Student: How does a nanobody grip a site where oily side chains sit right beside acidic ones? The target is the hydrogenase expression/formation protein of Helicobacter suis.

Target: MCLAIPSKVIALKDNVAILETMGVQREASLDLMEEEVKVGDFVLLHIGFVVSKIDTADALESLKLYAQMIANMGDDA

Starting nanobody: QVQLVESGGGLVQAGGSLRLSCGASGTSIEDYLLGWYRQASGKQRELVASILDPVYIRYADSVKGRFTISRDNAKNTVYLQMNSLKPEDTAVYYCKASINEYGTLYEYWGQGTQVTVSS

The two are predicted to dock like this:
């Protein structure tokens, strides 16, 4: 799967975002971002740093695909 | 421990050029987000430029086309080439290095170097 997993911005402090990805929180610098980032936005990371903002609909579709992929990986007997 | 030391600041005439260097010790800067910030008297510190490996580079609108950030991983150094300098570029310039380790962001700052641009 070549799709990046989007992270949701749940809080902002200075130029640092608190992100949530599939239930896990992490900190990430926004120093590469020219576009304003707001709580509720979805972003993509490179080695733990925010590199782009992604449209909410695209982000939700990507997360649905990853959740489906994970469910399929655990679906053996 | 990570340490950052800026150099290359000074007094320059408007239209002139300066090159700032930031030498890092205590770590390799390869996986670090590197940047330059500046703070003019009475103002908030602002981002000037940032770089994460060769493809992720950002500049403040006020310096685009005039300033260039670069890095030399072999020398463990990040540079800021400042051309066409203006009096409004006068500030203390700070080097910043950031790394994310297992979801925790670690940030390190230099002590700063003064750049003064006279008209």
């Amino acid at each position: 799967m070549c799709l990046a997993i989007p992270s949701k911005v749940i809080a902002l402090k200075d130029n640092v975002a608190i992100l949530e990805t599939m239930g896990v929180q992490r900190e990430a610098s926004l120093d590469l971002m020219e576009e304003e980032v707001k709580v509720g936005d979805f972003v993509l990371l490179h080695i733990g740093f925010v590199v782009s903002k992604i449209d909410t609909a695209d982000a939700l579709e990507s997360l649905k695909l990853y959740a489906q992929m994970i469910a399929n990986m655990g679906d053996d007997a | 421990q990570v340490q950052l030391v800026e150099s290359g600041g000074g007094l320059v005439q408007a239209g002139g050029s300066l090159r700032l260097s930031c030498g890092a010790s205590g770590t390799s800067i390869e996986d670090y987000l590197l940047g330059w910030y500046r703070q003019a008297s009475g103002k908030q510190r602002e981002l000037v430029a940032s770089i994460l490996d060769p493809v992720y580079i950002r500049y403040a609108d006020s310096v685009k086309g005039r300033f260039t950030i670069s890095r030399d991983n072999a020398k463990n150094t990040v540079y800021l080439q400042m051309n066409s300098l203006k009096p409004e570029d006068t500030a203390v310039y700070y080097c910043k290095a950031s790394i994310n380790e297992y979801g925790t962001l670690y940030e390190y700052w230099g002590q700063g170097t003064q750049v003064t641009v006279s008209s």

Tutor: It has to cover the oily surface while leaving the charges polar partners or water. Every structure and binding change here is a computational prediction rather than a measurement. Numbering is sequential along each chain, with no antibody scheme.

Student: What does K96R do, in CDR3?

Tutor: Computed binding goes down. Lys96 forms a salt bridge with the target's Asp31. Arginine keeps the charge but yields no reliable complex, so its longer, broader shape may fit poorly.

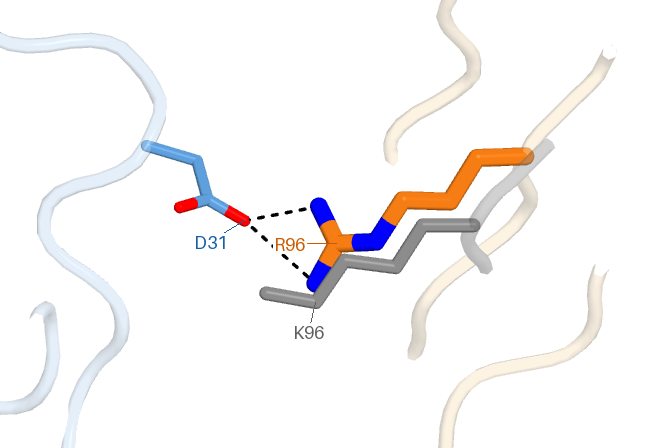
K96R beside target Asp31, with the old side chain gray, the new one orange and the target blue. In every panel, a dashed line is a polar contact in that particular model; the text counts only contacts that most of the models share.

Student: And L33I, in CDR1?

Tutor: That also lowers computed binding. Leu33 rests against the target's Leu32 and Phe49. Isoleucine's placement is uncertain, but it is similarly oily and branches nearer the backbone, suggesting that shape matters.

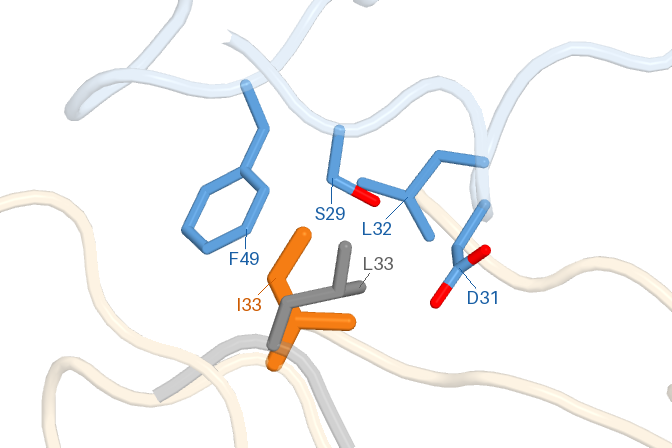
L33I with target Leu32 and Phe49.

Student: What about L33F together with L52F and Y59L in CDR2 and I99T in CDR3?

Tutor: Computed binding drops sharply, with no dependable structure. Leu52 nestles among the target's Leu32, His46, Ile47 and Phe49, while the binder's Tyr59 and Ile99 only graze the site. Two added rings may crowd the oily patch, though no single swap can be blamed.

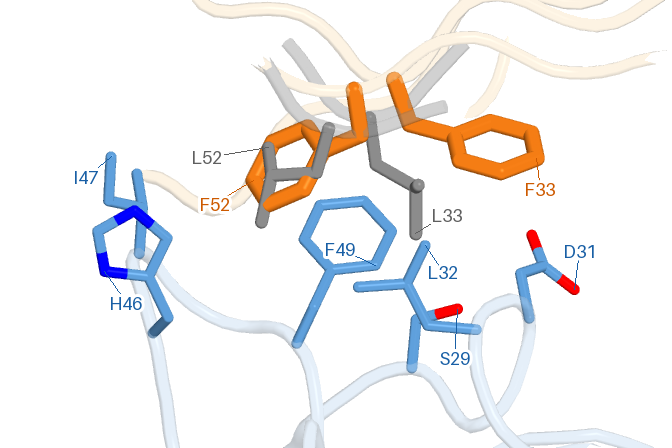
L52F and L33F near target Leu32, His46, Ile47 and Phe49.

Student: Suppose Y59H is paired with L105Y, in CDR3?

Tutor: Computed binding falls. Leu105 lies along the target's Val16, Glu27 and Ser29, and its backbone hydrogen-bonds to Glu27. Tyrosine may be too bulky there, but the geometry is unresolved and Y59H could contribute.

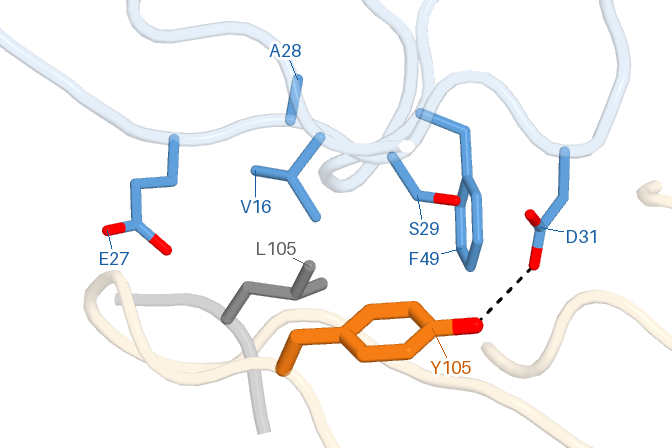
L105Y near target Val16, Glu27 and Ser29.

Student: How does S50T fare, in CDR2?

Tutor: Computed binding goes up, making this the parent sequence, on which later swaps build. Threonine keeps serine's hydrogen bond to the backbone of target Asp31 and also presses against that residue, probably through its extra methyl. The binder's Leu105 trades side-chain contact with target Glu27 for Phe49.

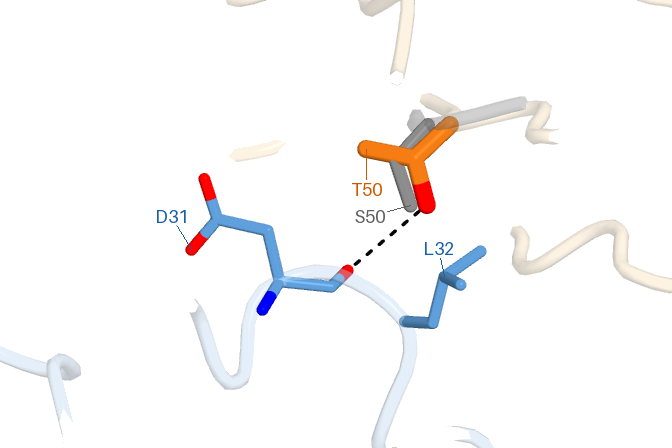
S50T beside target Asp31 and Leu32.

Student: What happens with N100G, in CDR3?

Tutor: Computed binding holds about level, so the parent sequence stays. Asn100 hydrogen-bonds to the target backbone at Glu27 and Gly48. Glycine merely brushes target Phe49, which the binder's Leu105 now leaves. Perhaps those bonds barely repay the cost of taking an amide out of water.

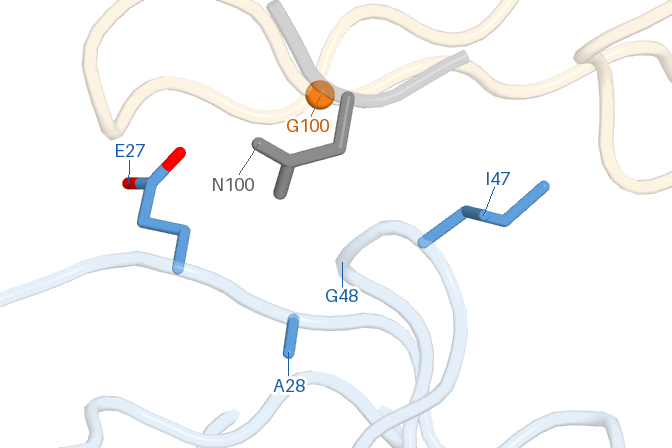
N100G with target Glu27 and Gly48.

Student: And N100Y?

Tutor: Computed binding goes far down. Tyrosine touches the target's Ala28, Gly48 and Phe49 and hydrogen-bonds to its Ser29 backbone. However, binder Gly103 loses its backbone bond to target Glu27, and binder Leu47 and Ser98 lose target Asp31 and Phe49, respectively. The binder's Glu107 also nears the like charge of that aspartate. The ring seems to gain its contacts by displacing others.

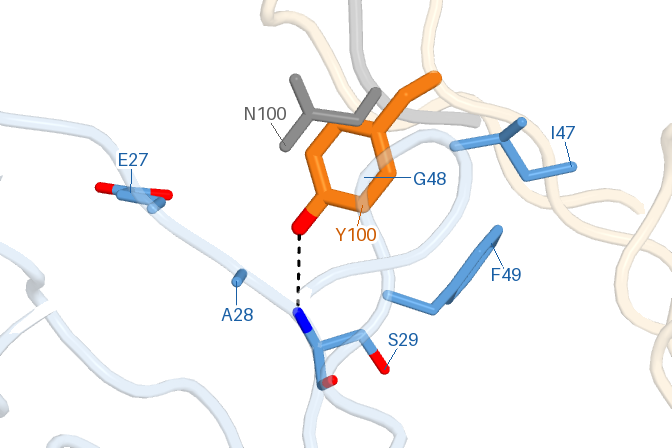
N100Y among target Ala28, Ser29, Gly48 and Phe49.

Student: What of I51L and L52A in CDR2, with T104D and L105A in CDR3?

Tutor: This step takes computed binding steeply down and leaves no trustworthy complex. Ile51 and Thr104 hardly reach the target, whereas both leucines touch several of its residues. Trimming them to alanine is the likeliest cause, though it is not isolated.

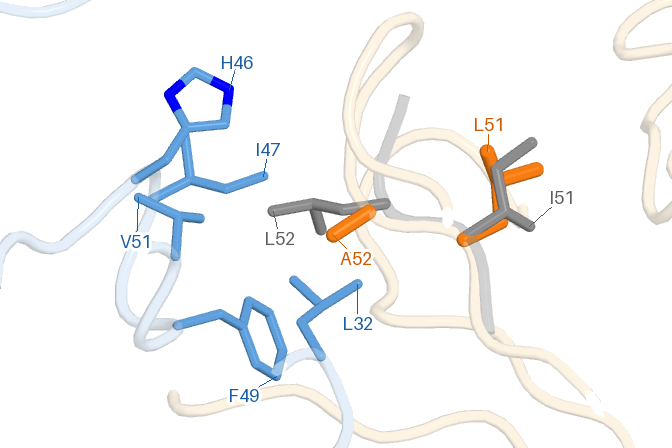
L52A and I51L, overlaid on the parent's pose, near target Leu32, His46 and Phe49.

Student: How about the binder's own D31N, in CDR1, with Y56N in CDR2?

Tutor: Computed binding rises, and both join the parent sequence. The old aspartate only skims the target's Ile47 and Phe49, while Asn31 settles against Ile47. Asn56 keeps tyrosine's contacts with target Leu32 and Val51 but loses His46. Elsewhere, binder Leu105 returns from target Phe49 to Glu27, and binder Asn100 loses its bond to target Gly48. Removing a charge beside oily residues may help, but either swap could be responsible.

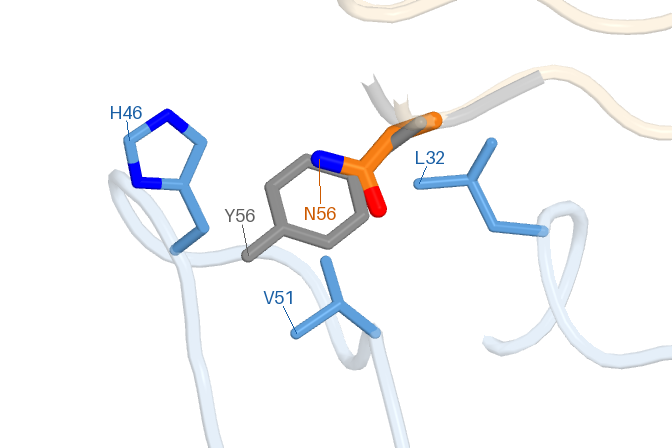
Y56N with target Leu32, His46 and Val51.

Student: What do S98Y and L105I do, both in CDR3?

Tutor: They send computed binding far down. Ser98 touches target Phe49, and Leu105 lies across the target's strands. A large ring or an earlier branch might disturb that fit, but no reliable structure shows how.

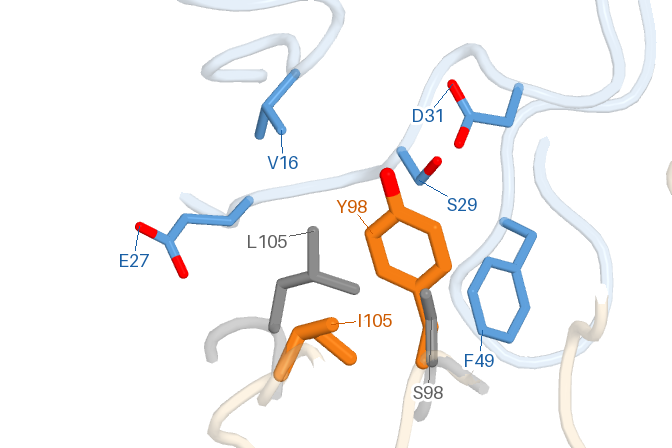
L105I and S98Y, overlaid on the parent's pose, near target Val16, Glu27 and Phe49.

Student: And L52N with G103F?

Tutor: Computed binding drops heavily, and the new contacts are uncertain. Asparagine puts a polar group where leucine covers the oily patch. Phenylalanine adds bulk where glycine pairs its backbone with that of target Glu27. Either could be costly.

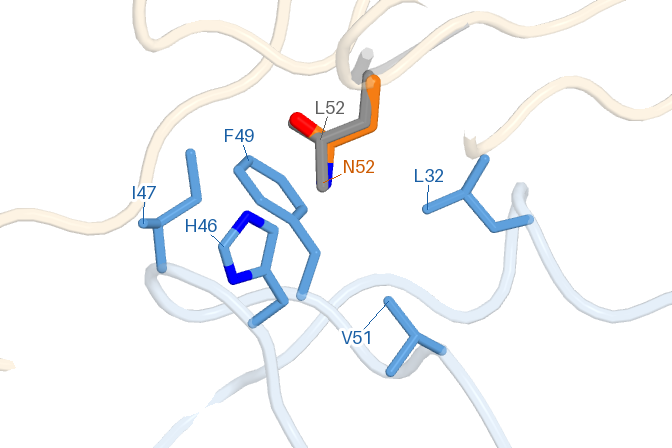
L52N, overlaid on the parent's pose, near target Leu32, Ile47 and Phe49.

Student: What comes of L33Y, L52G, N56L and N100H together?

Tutor: A large fall in computed binding, with no settled arrangement. Both leucines covering the target's Leu32 and Phe49 are gone, which may explain it, but the two asparagines also made contacts and their replacements could share the blame.

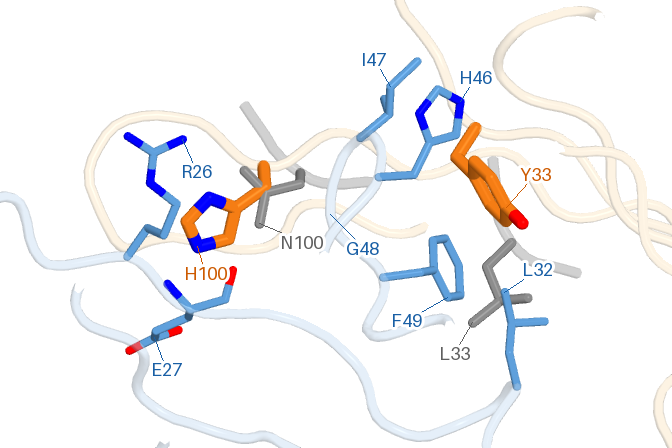
N100H and L33Y near target Glu27, Leu32, Gly48 and Phe49.

Student: What about T50D?

Tutor: Computed binding goes down a long way. Thr50 sits against target Asp31 and bonds to its backbone. Aspartate cannot be placed reliably, but it lacks the hydroxyl donor that serine and threonine share, and would probably repel that acid.

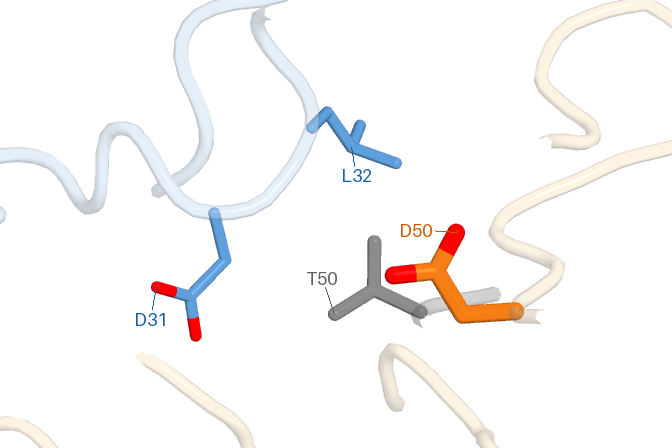
T50D beside target Asp31 and Leu32.

Student: And N31I with D53Y, the latter in CDR2?

Tutor: Computed binding sinks markedly. Asn31 touches target Ile47, and Asp53 hydrogen-bonds to target His46. Losing that bond is a plausible cause, though a double swap without a credible structure cannot settle it.

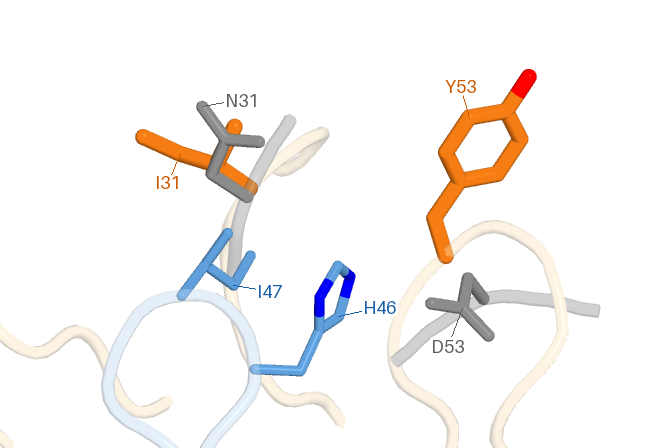
N31I and D53Y near target His46 and Ile47.

Student: How do E30I in CDR1, P54E in CDR2, and S98Q and E107Q in CDR3 fare?

Tutor: Computed binding goes up, and all four enter the parent sequence. Gln98 keeps serine's contact with target Phe49 and reaches far enough to hydrogen-bond to the target's Ser29 and Asp31. Binder positions 30 and 54 make no lasting contact before or after, and 107 still just grazes target Val16. The new bonds are the most visible explanation, though removing Glu107's charge near an acidic site could also help.

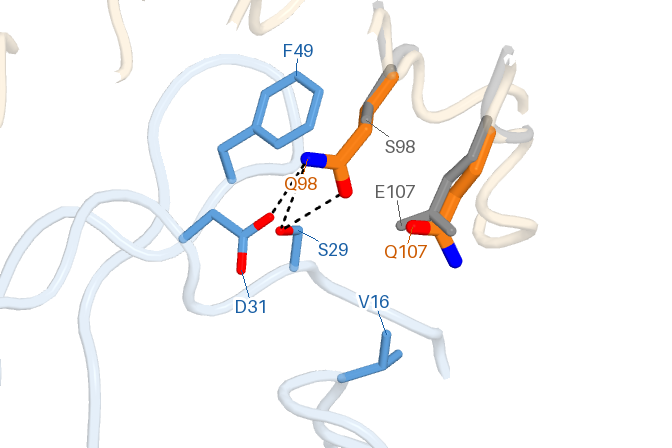
S98Q and E107Q with target Val16, Ser29, Asp31 and Phe49.

Student: What does D53P do?

Tutor: It brings computed binding far down. The hydrogen bond to target His46 disappears, and proline scarcely reaches target Ile47. The binder's Asn31, Asn56 and Leu105 also lose contacts with the target's Ile47, Val51 and Glu27, respectively. Both the missing bond and a constrained loop may matter.

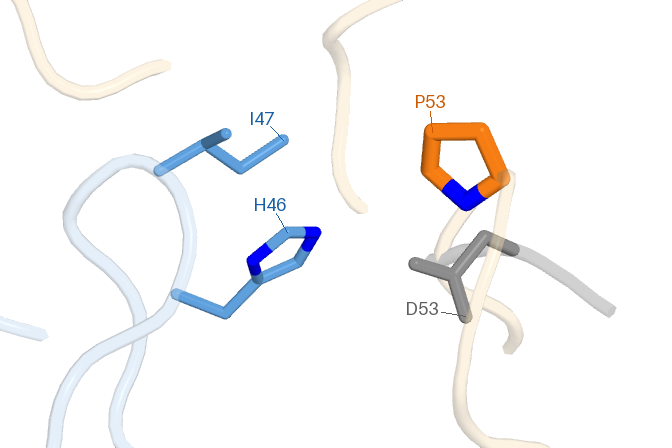
D53P near target His46 and Ile47.

Student: Which design comes out best overall?

Tutor: The one carrying E30I, D31N, S50T, P54E, Y56N, S98Q and E107Q. Its computed binding is far above the start's, and its interface is confidently predicted.

Final nanobody: QVQLVESGGGLVQAGGSLRLSCGASGTSIINYLLGWYRQASGKQRELVATILDEVNIRYADSVKGRFTISRDNAKNTVYLQMNSLKPEDTAVYYCKAQINEYGTLYQYWGQGTQVTVSS

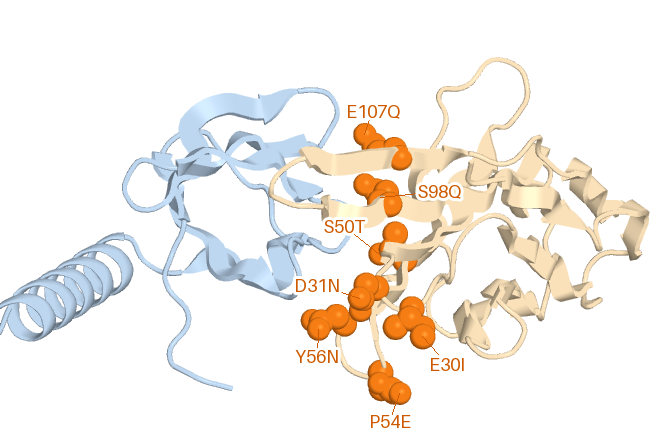
The final complex, with the target pale blue, the binder pale orange and side chains that differ from the start as orange spheres.

Student: So what does this target want from a binder?

Tutor: The predictions favor leucines at binder positions 33 and 52 over the target's Leu32 and Phe49, and another at 105 along its strands. Around target Asp31 they favor hydrogen-bond donors: the binder's Thr50, Lys96 and probably Gln98. Binder Asp53 partners target His46, and binder Gly103 pairs with the backbone of target Glu27. The binder's Tyr37, Arg58 and Lys64 add polar contacts with the target loop from Asp31 to Glu34, though no step tests them.

The predictions disfavor an acid at binder position 50, proline at 53, isoleucine at 33 and arginine at 96. Position 100 tolerates glycine but not tyrosine. Replacing Leu52 or Leu105 also looks risky, although that evidence comes only from combined swaps.